# Recognition of a lipocalin surface by a helical minibinder

The binder covers a stretch of β-strands and adjoining loops on a lipocalin family protein from *Aureivirga*, a surface that mixes hydrophobic side chains with polar and charged ones. All structures and effects described here come from computation rather than experiment.

Target sequence: MKNLFKLLVLIILFTGCSSDDDSNEILDTPPPFSIINTWVVDSQVDGGEEIALNDCNSKYSMEVRGDNTCTVNRYLKNGEGDCINYTSELKWKQNNDGQFHFESDDGYFHAEGILIEDVLFVILFYENEFRRYKMVLN

Starting binder, with three helices and 66 residues: NKFSERQEKQKYEIVSDEGKKKFERFIEIFAGKNGELAKKIKKALEKLYENMKKEYEEYLEAKAKQ

Computed backbone of the complex, before any changes:
Amino acid sequence: MKNLFKLLVLIILFTGCSSDDDSNEILDTPPPFSIINTWVVDSQVDGGEEIALNDCNSKYSMEVRGDNTCTVNRYLKNGEGDCINYTSELKWKQNNDGQFHFESDDGYFHAEGILIEDVLFVILFYENEFRRYKMVLN
Amino acid sequence: NKFSERQEKQKYEIVSDEGKKKFERFIEIFAGKNGELAKKIKKALEKLYENMKKEYEEYLEAKAKQ
């Protein structure tokens, strides 16, 4: 019993520590993050200019789910300053280059996503313009 | 049809001199100019640009065969 326990401990430590050359693991290589999260806008770029976030447009979010669906919540002020929510349902897939594609069933909303660590960069085509978002975890 | 119209607008943004400048500014704003993370972001966004450019070239090829 003692010898079996020591053997199991040795195996765990040995396999966990050394042989994978995860030792290149300068260990600045964290595990990959998942796209399956709720993402909120951190910054937005339109027409080559950074767009100032306010109490309304800062609530922009994307809920990406494991069943390949995504809910986009847009928040826009109307002419009276009311913050109006618009919801769109998208489907997503990961392309062979590791990038993400989002599209509504009618193709009206189309987006490409790139996940770098815990930051999601989204390029959304809407109304004849690319809108560019830097999204962070909620 | 709707897909073709979307691709035309997107391709113009990719291949025009103005579109290229906007894309370069987008990279600078989101990735910054220096640092290891900025290099990773820049590389990923440049790859996305090349993929979009390839799609446009394939579109032109298909259109020319009509």

Each design mutates the template, meaning the best binder so far, and is compared with it. Mutations always refer to the binder.

## Helix 2 and its flanking helices

The F30M variant is judged better in predicted binding and becomes the template. In helix 2, Phe30 lies against target Ser43, Val45, Phe121 and residues 132–134. Met30 keeps most of this footprint, exchanging Arg132 for Gln44, while helix 3 shifts its contacts from target Ile114 toward Ile116 and Phe121. A flexible chain may fit this site more easily than a rigid ring.

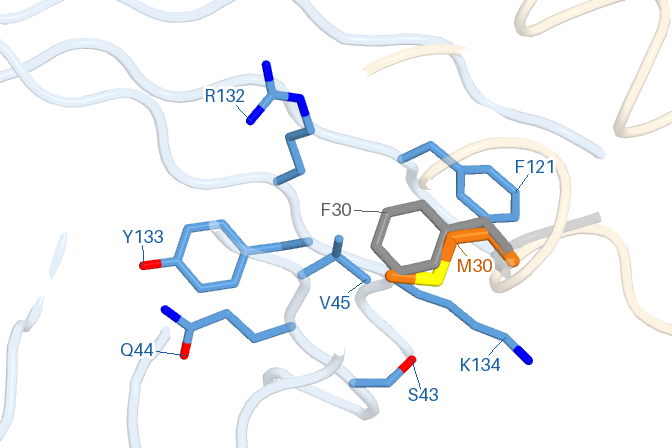
F30M beside target Ser43, Val45, Phe121 and Lys134, with the old side chain gray, the new one orange and target residues blue. Dashes in these pictures mark polar contacts in a single prediction; the description keeps to bonds found in a majority of the models.

E13G+A44F+E55Y greatly reduces predicted affinity, and no reliable complex emerges. Binder Ala44 in helix 3 rests against target Ile114 and Ile116, where phenylalanine may lack room. Glycine could also loosen helix 1, so the cause remains open.

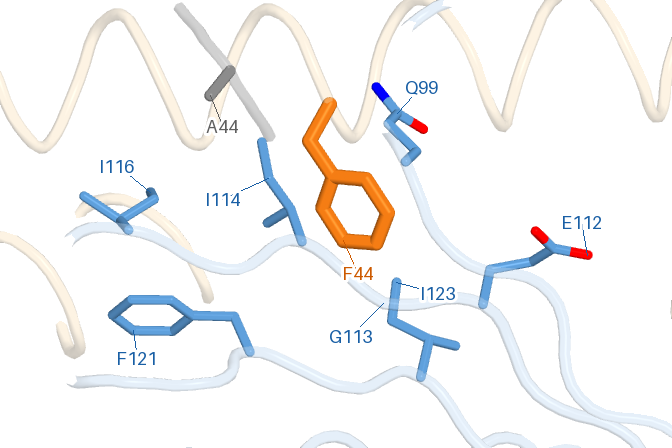
A44F near target Ile114, Ile116 and Phe121.

For binding, Q7V+E13A+K22Q is predicted to be beneficial and is carried forward. Binder Ala13 and Gln22 preserve contacts with target Phe130 and Gly47, respectively, while Val7 gives up His110. Binder Gln10 gains a hydrogen bond to the target's Glu127 backbone. Removing a positive charge near target Arg132 may help, but no mutation is isolated.

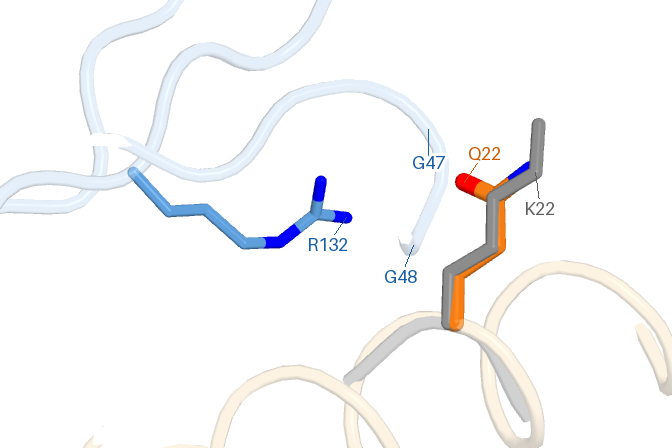
K22Q near target Gly47, Gly48 and Arg132.

Predicted binding of R25N+F26R+L45V is far worse, with no dependable placement. Binder Phe26 covers target Val45, Ile123 and Arg132, so arginine would put a charge on greasy surface beside another positive charge. Shortening Leu45 may also withdraw it from target Phe121.

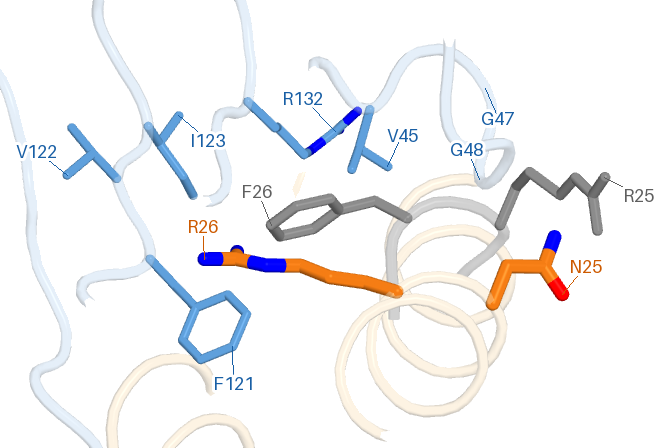
F26R and R25N near target Val45, Gly48, Ile123 and Arg132.

F3N+F26Y+K47E is neutral for predicted affinity, and the template stays. Binder Tyr26 retains the ring's contacts and adds a hydrogen bond to the target's Tyr133 backbone. Asn3 trades contact with target Tyr108 for a bond to the Asp106 backbone, and position 47 only grazes the target. Either aromatic ring seems acceptable at 26.

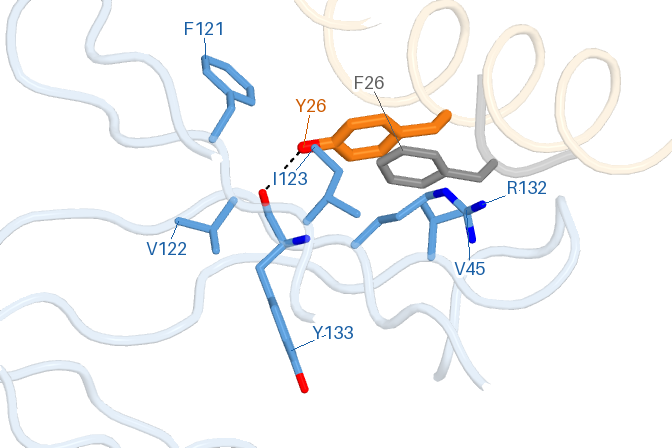
F26Y beside target Val45, Ile123, Arg132 and Tyr133.

Q10N+F23Y+M30Q+N34H is expected to benefit binding and becomes the template. Binder Gln30 hydrogen-bonds to target Ser43 while still lying against Phe121 and Lys134. Position 34, previously unengaged, now reaches target Val119 and bonds to Lys134. Asn10 bonds to target His110, and Tyr23 stays on Ile123. Together these changes plausibly suit the polar rim of the hydrophobic patch.

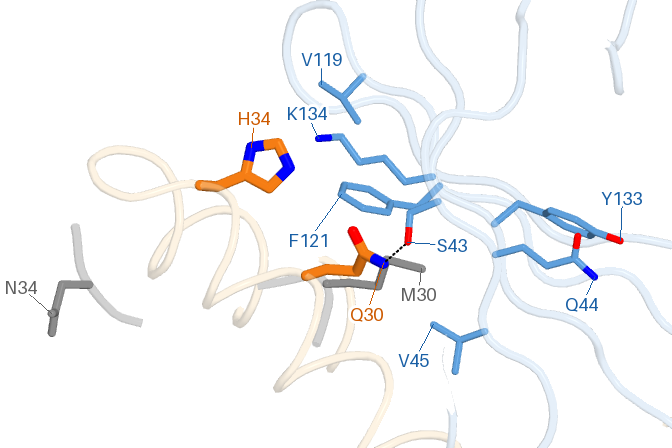
M30Q and N34H near target Ser43, Val119, Phe121 and Lys134.

## Helix 1 and the interface margins

R6K+K11L+E55T is judged equivalent in predicted binding and is not retained. Binder position 6 leaves the target's 106–108 loop for the Glu127 backbone, and Leu11 meets His110. Thr55 removes a negative charge near target Glu112 but makes no lasting contact. Gains and losses may cancel.

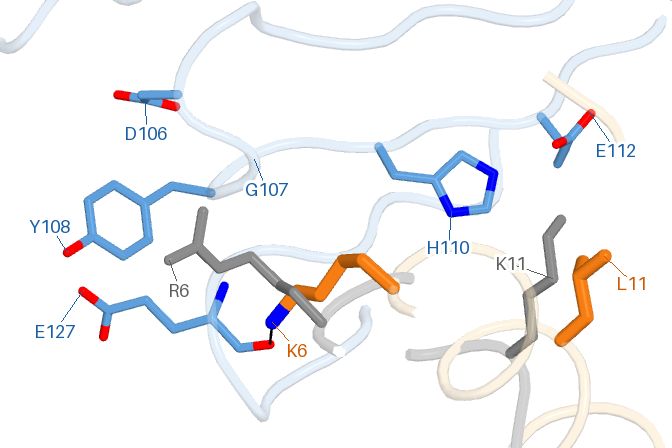
R6K and K11L near target Asp106, Tyr108, His110 and Glu127.

Q30H+K40M+E55R sharply lowers expected affinity, leaving the binding mode uncertain. A histidine ring may not reproduce binder Gln30's bond to target Ser43, and Lys40's contact with target Ile116 is also altered. Arg55 should complement target Glu112, yet the combination fares badly.

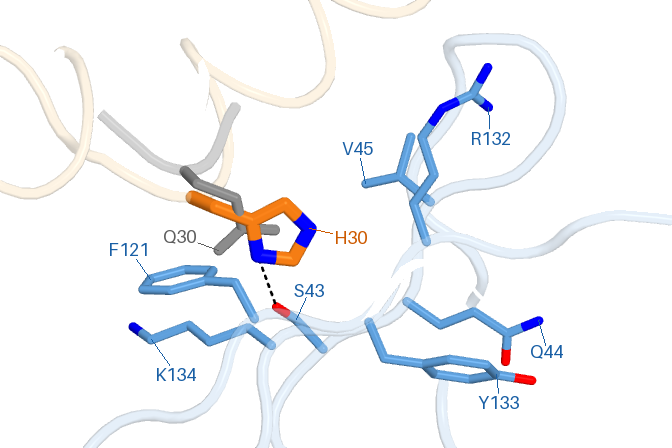
Q30H near target Ser43, Phe121 and Lys134.

F3L+I14P+Y23L+I41F is predicted to be very harmful, and the binder finds no consistent position. Proline probably disrupts helix 1 where Ile14 meets target Phe125 and Phe130. Replacing Ile41 with a larger ring could also crowd target Phe121.

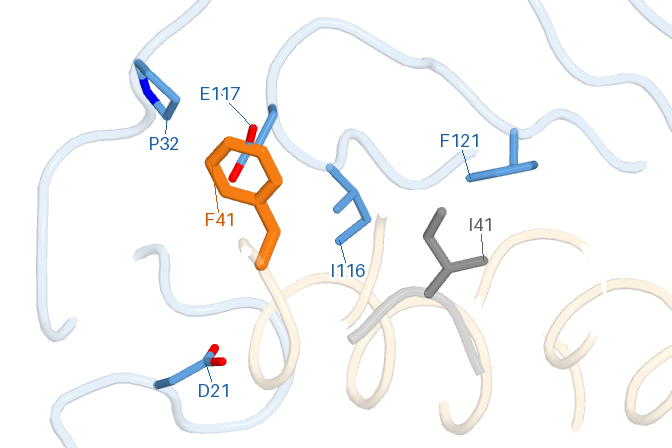
I41F, overlaid on the template's pose, near target Ile116, Glu117 and Phe121.

N1Q+R6K+E8A comes out ahead in predicted binding and is adopted. Binder positions 1 and 8 stay clear of the target, and Lys6 only brushes the loop that Arg6 bonded to, so these contacts do not explain the gain. Elsewhere, binder Lys11 now meets target Glu112 and Phe125, and Lys47 meets Asp97.

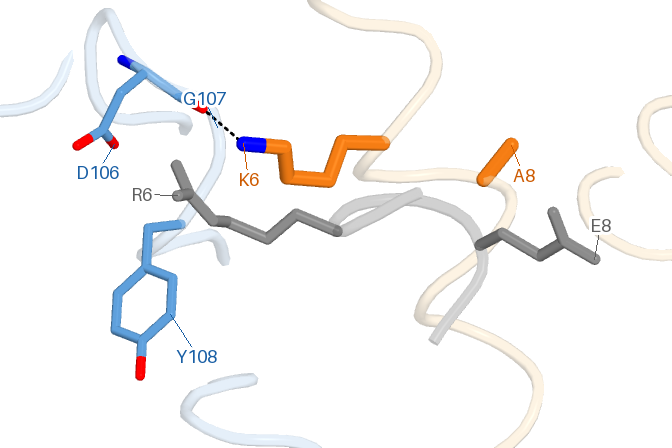
R6K and E8A near target Asp106, Gly107 and Tyr108, with the old binder overlaid on the new pose.

Q1D+N10S+K33L+L45Q strongly reduces predicted affinity and yields no credible complex. It removes binder Lys33's salt bridge to target Glu50, shortens the side chain that bonds to His110, and makes Leu45 polar beside Phe121. Any of these could contribute.

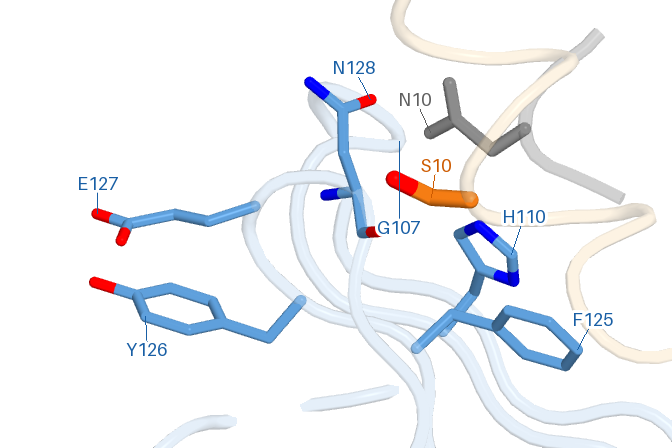
N10S, overlaid on the template's pose, near target His110, Phe125 and Glu127.

## The central patch and its rim

R25A+G32P+E55M is computed to benefit binding and becomes the template. Binder Met55 lies against target Glu112, replacing a like-charge encounter with a neutral contact. Ala25 still touches target Gly48 but loses the backbone hydrogen bond, and Pro32 does not engage the target. Binder Lys11 takes over from Asn10 in bonding to His110. Charge relief may help, although the earlier designs with Tyr55, Thr55 or Arg55 show that it guarantees nothing.

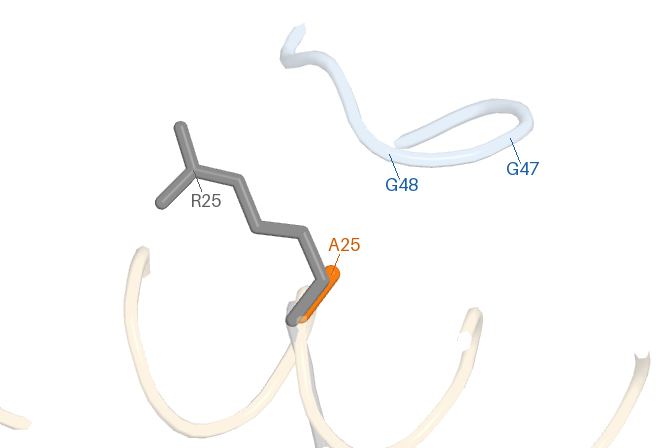
R25A beside target Gly47 and Gly48.

I14K+Q22M+L48M is judged worse in predicted binding and is set aside. Binder Lys14 keeps target Phe130 but loses Phe125, and Met22 forfeits the side-chain hydrogen bond to Arg132. Met48 adds target Ile123 to the leucine's contacts, apparently without compensating.

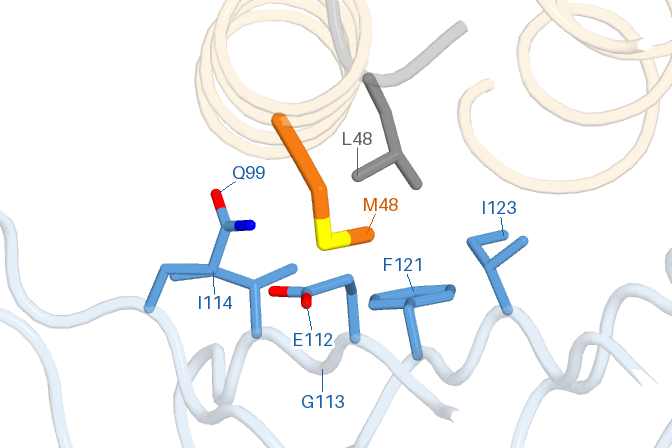
L48M near target Gln99, Glu112, Ile114 and Ile123.

K2R+F3Q+F26I markedly reduces expected affinity, and the model cannot place the binder reliably. Binder Phe26 now spans target Val45, Phe121, Ile123, Arg132 and Tyr133, a breadth isoleucine probably cannot cover. The Phe3 ring is also lost from target Lys93 and His101.

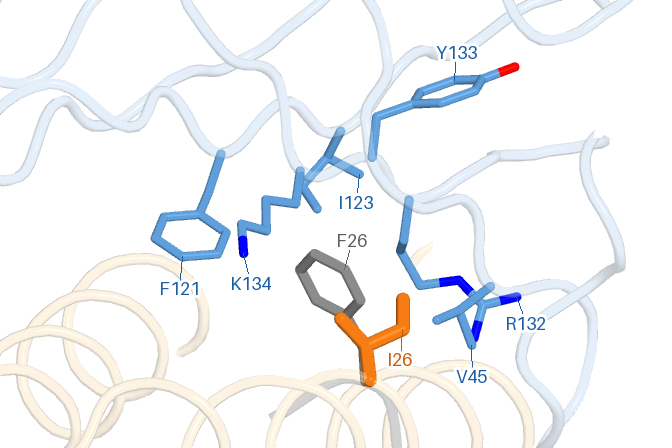
F26I, overlaid on the template's pose, near target Val45, Phe121, Ile123 and Arg132.

A13S+Q30F+K33D is predicted to harm binding severely, with no settled complex. Binder Asp33 would face target Glu50 with a like charge, and Phe30 cannot bond to Ser43. Since the starting binder accommodates phenylalanine there, the ring alone may not account for the result.

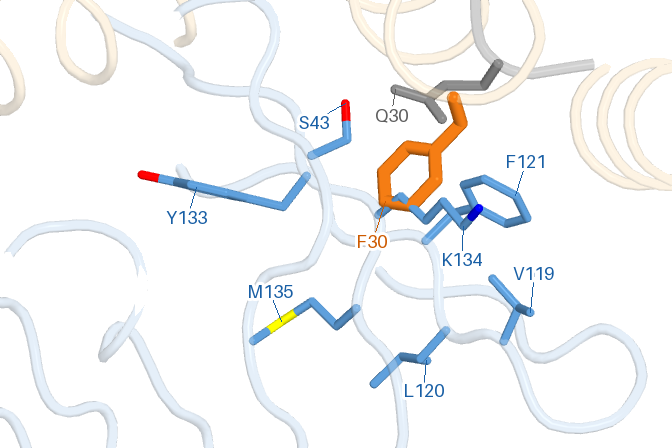
Q30F, overlaid on the template's pose, near target Ser43, Phe121 and Lys134.

K6R+I14T+Y23S+L48M has worse predicted binding than the template. Binder Thr14 loses target Phe130, Ser23 trades Ile123 for a hydrogen bond to Arg132, and Arg6 keeps only Gly107. Met48 again reaches Ile123. Reduced hydrophobic coverage at 14 and 23 is a plausible cause.

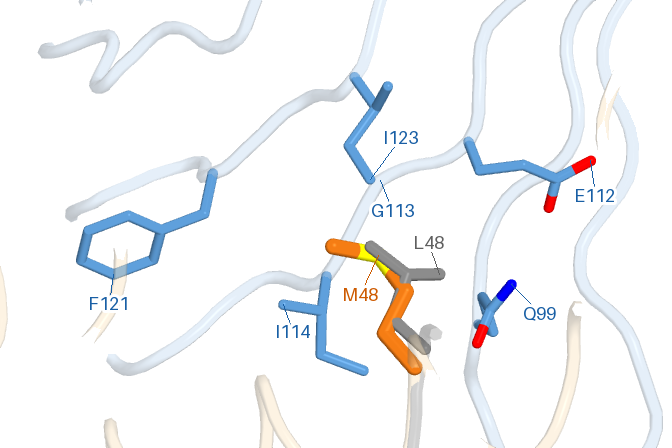
L48M beside target Glu112, Ile114, Phe121 and Ile123.

## What the target asks of a binder

The best design is the template produced by R25A+G32P+E55M, whose complex is confidently modelled and whose predicted binding is far better than the starting binder's.

Final sequence: QKFSEKVAKNKYAIVSDEGKKQYEAFIEIQAPKHGELAKKIKKALEKLYENMKKMYEEYLEAKAKQ

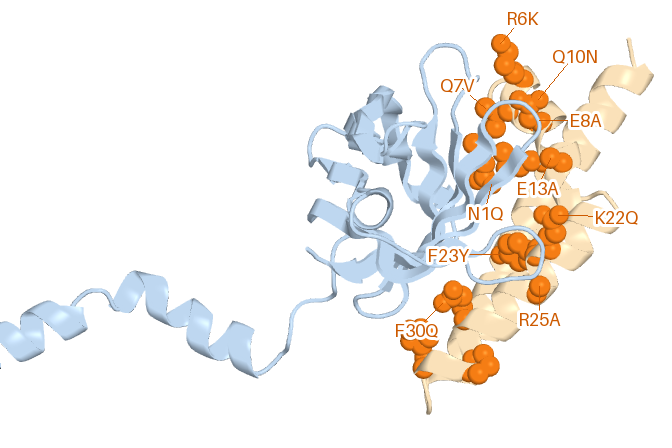
The final complex, with the target pale blue, the binder pale orange and side chains that differ from the start as orange spheres.

Because most mutations arrive together, single-position preferences are largely inferences. The predictions favor hydrophobic coverage of the target's strands: an aromatic ring at binder position 26 over Val45, Phe121 and Ile123, another at 23 on Ile123, and Ile14 across Phe125 and Phe130. In helix 3, they favor a small Ala44 with aliphatic Ile41, Leu45 and Leu48 along target Ile114, Ile116 and Phe121.

At the rim, they favor matched polar partners: binder Gln22 with target Arg132, a flexible Gln30 with Ser43, His34 with Lys134, and Lys33 with Glu50. Around target Glu112, they favor binder Lys11 and a neutral Met55.

They argue against extra bulk at binder positions 41 and 44, loss of the ring at 26, shorter or polar residues at 14 and 45, glycine or proline within helix 1, and an acidic side chain facing target Glu50.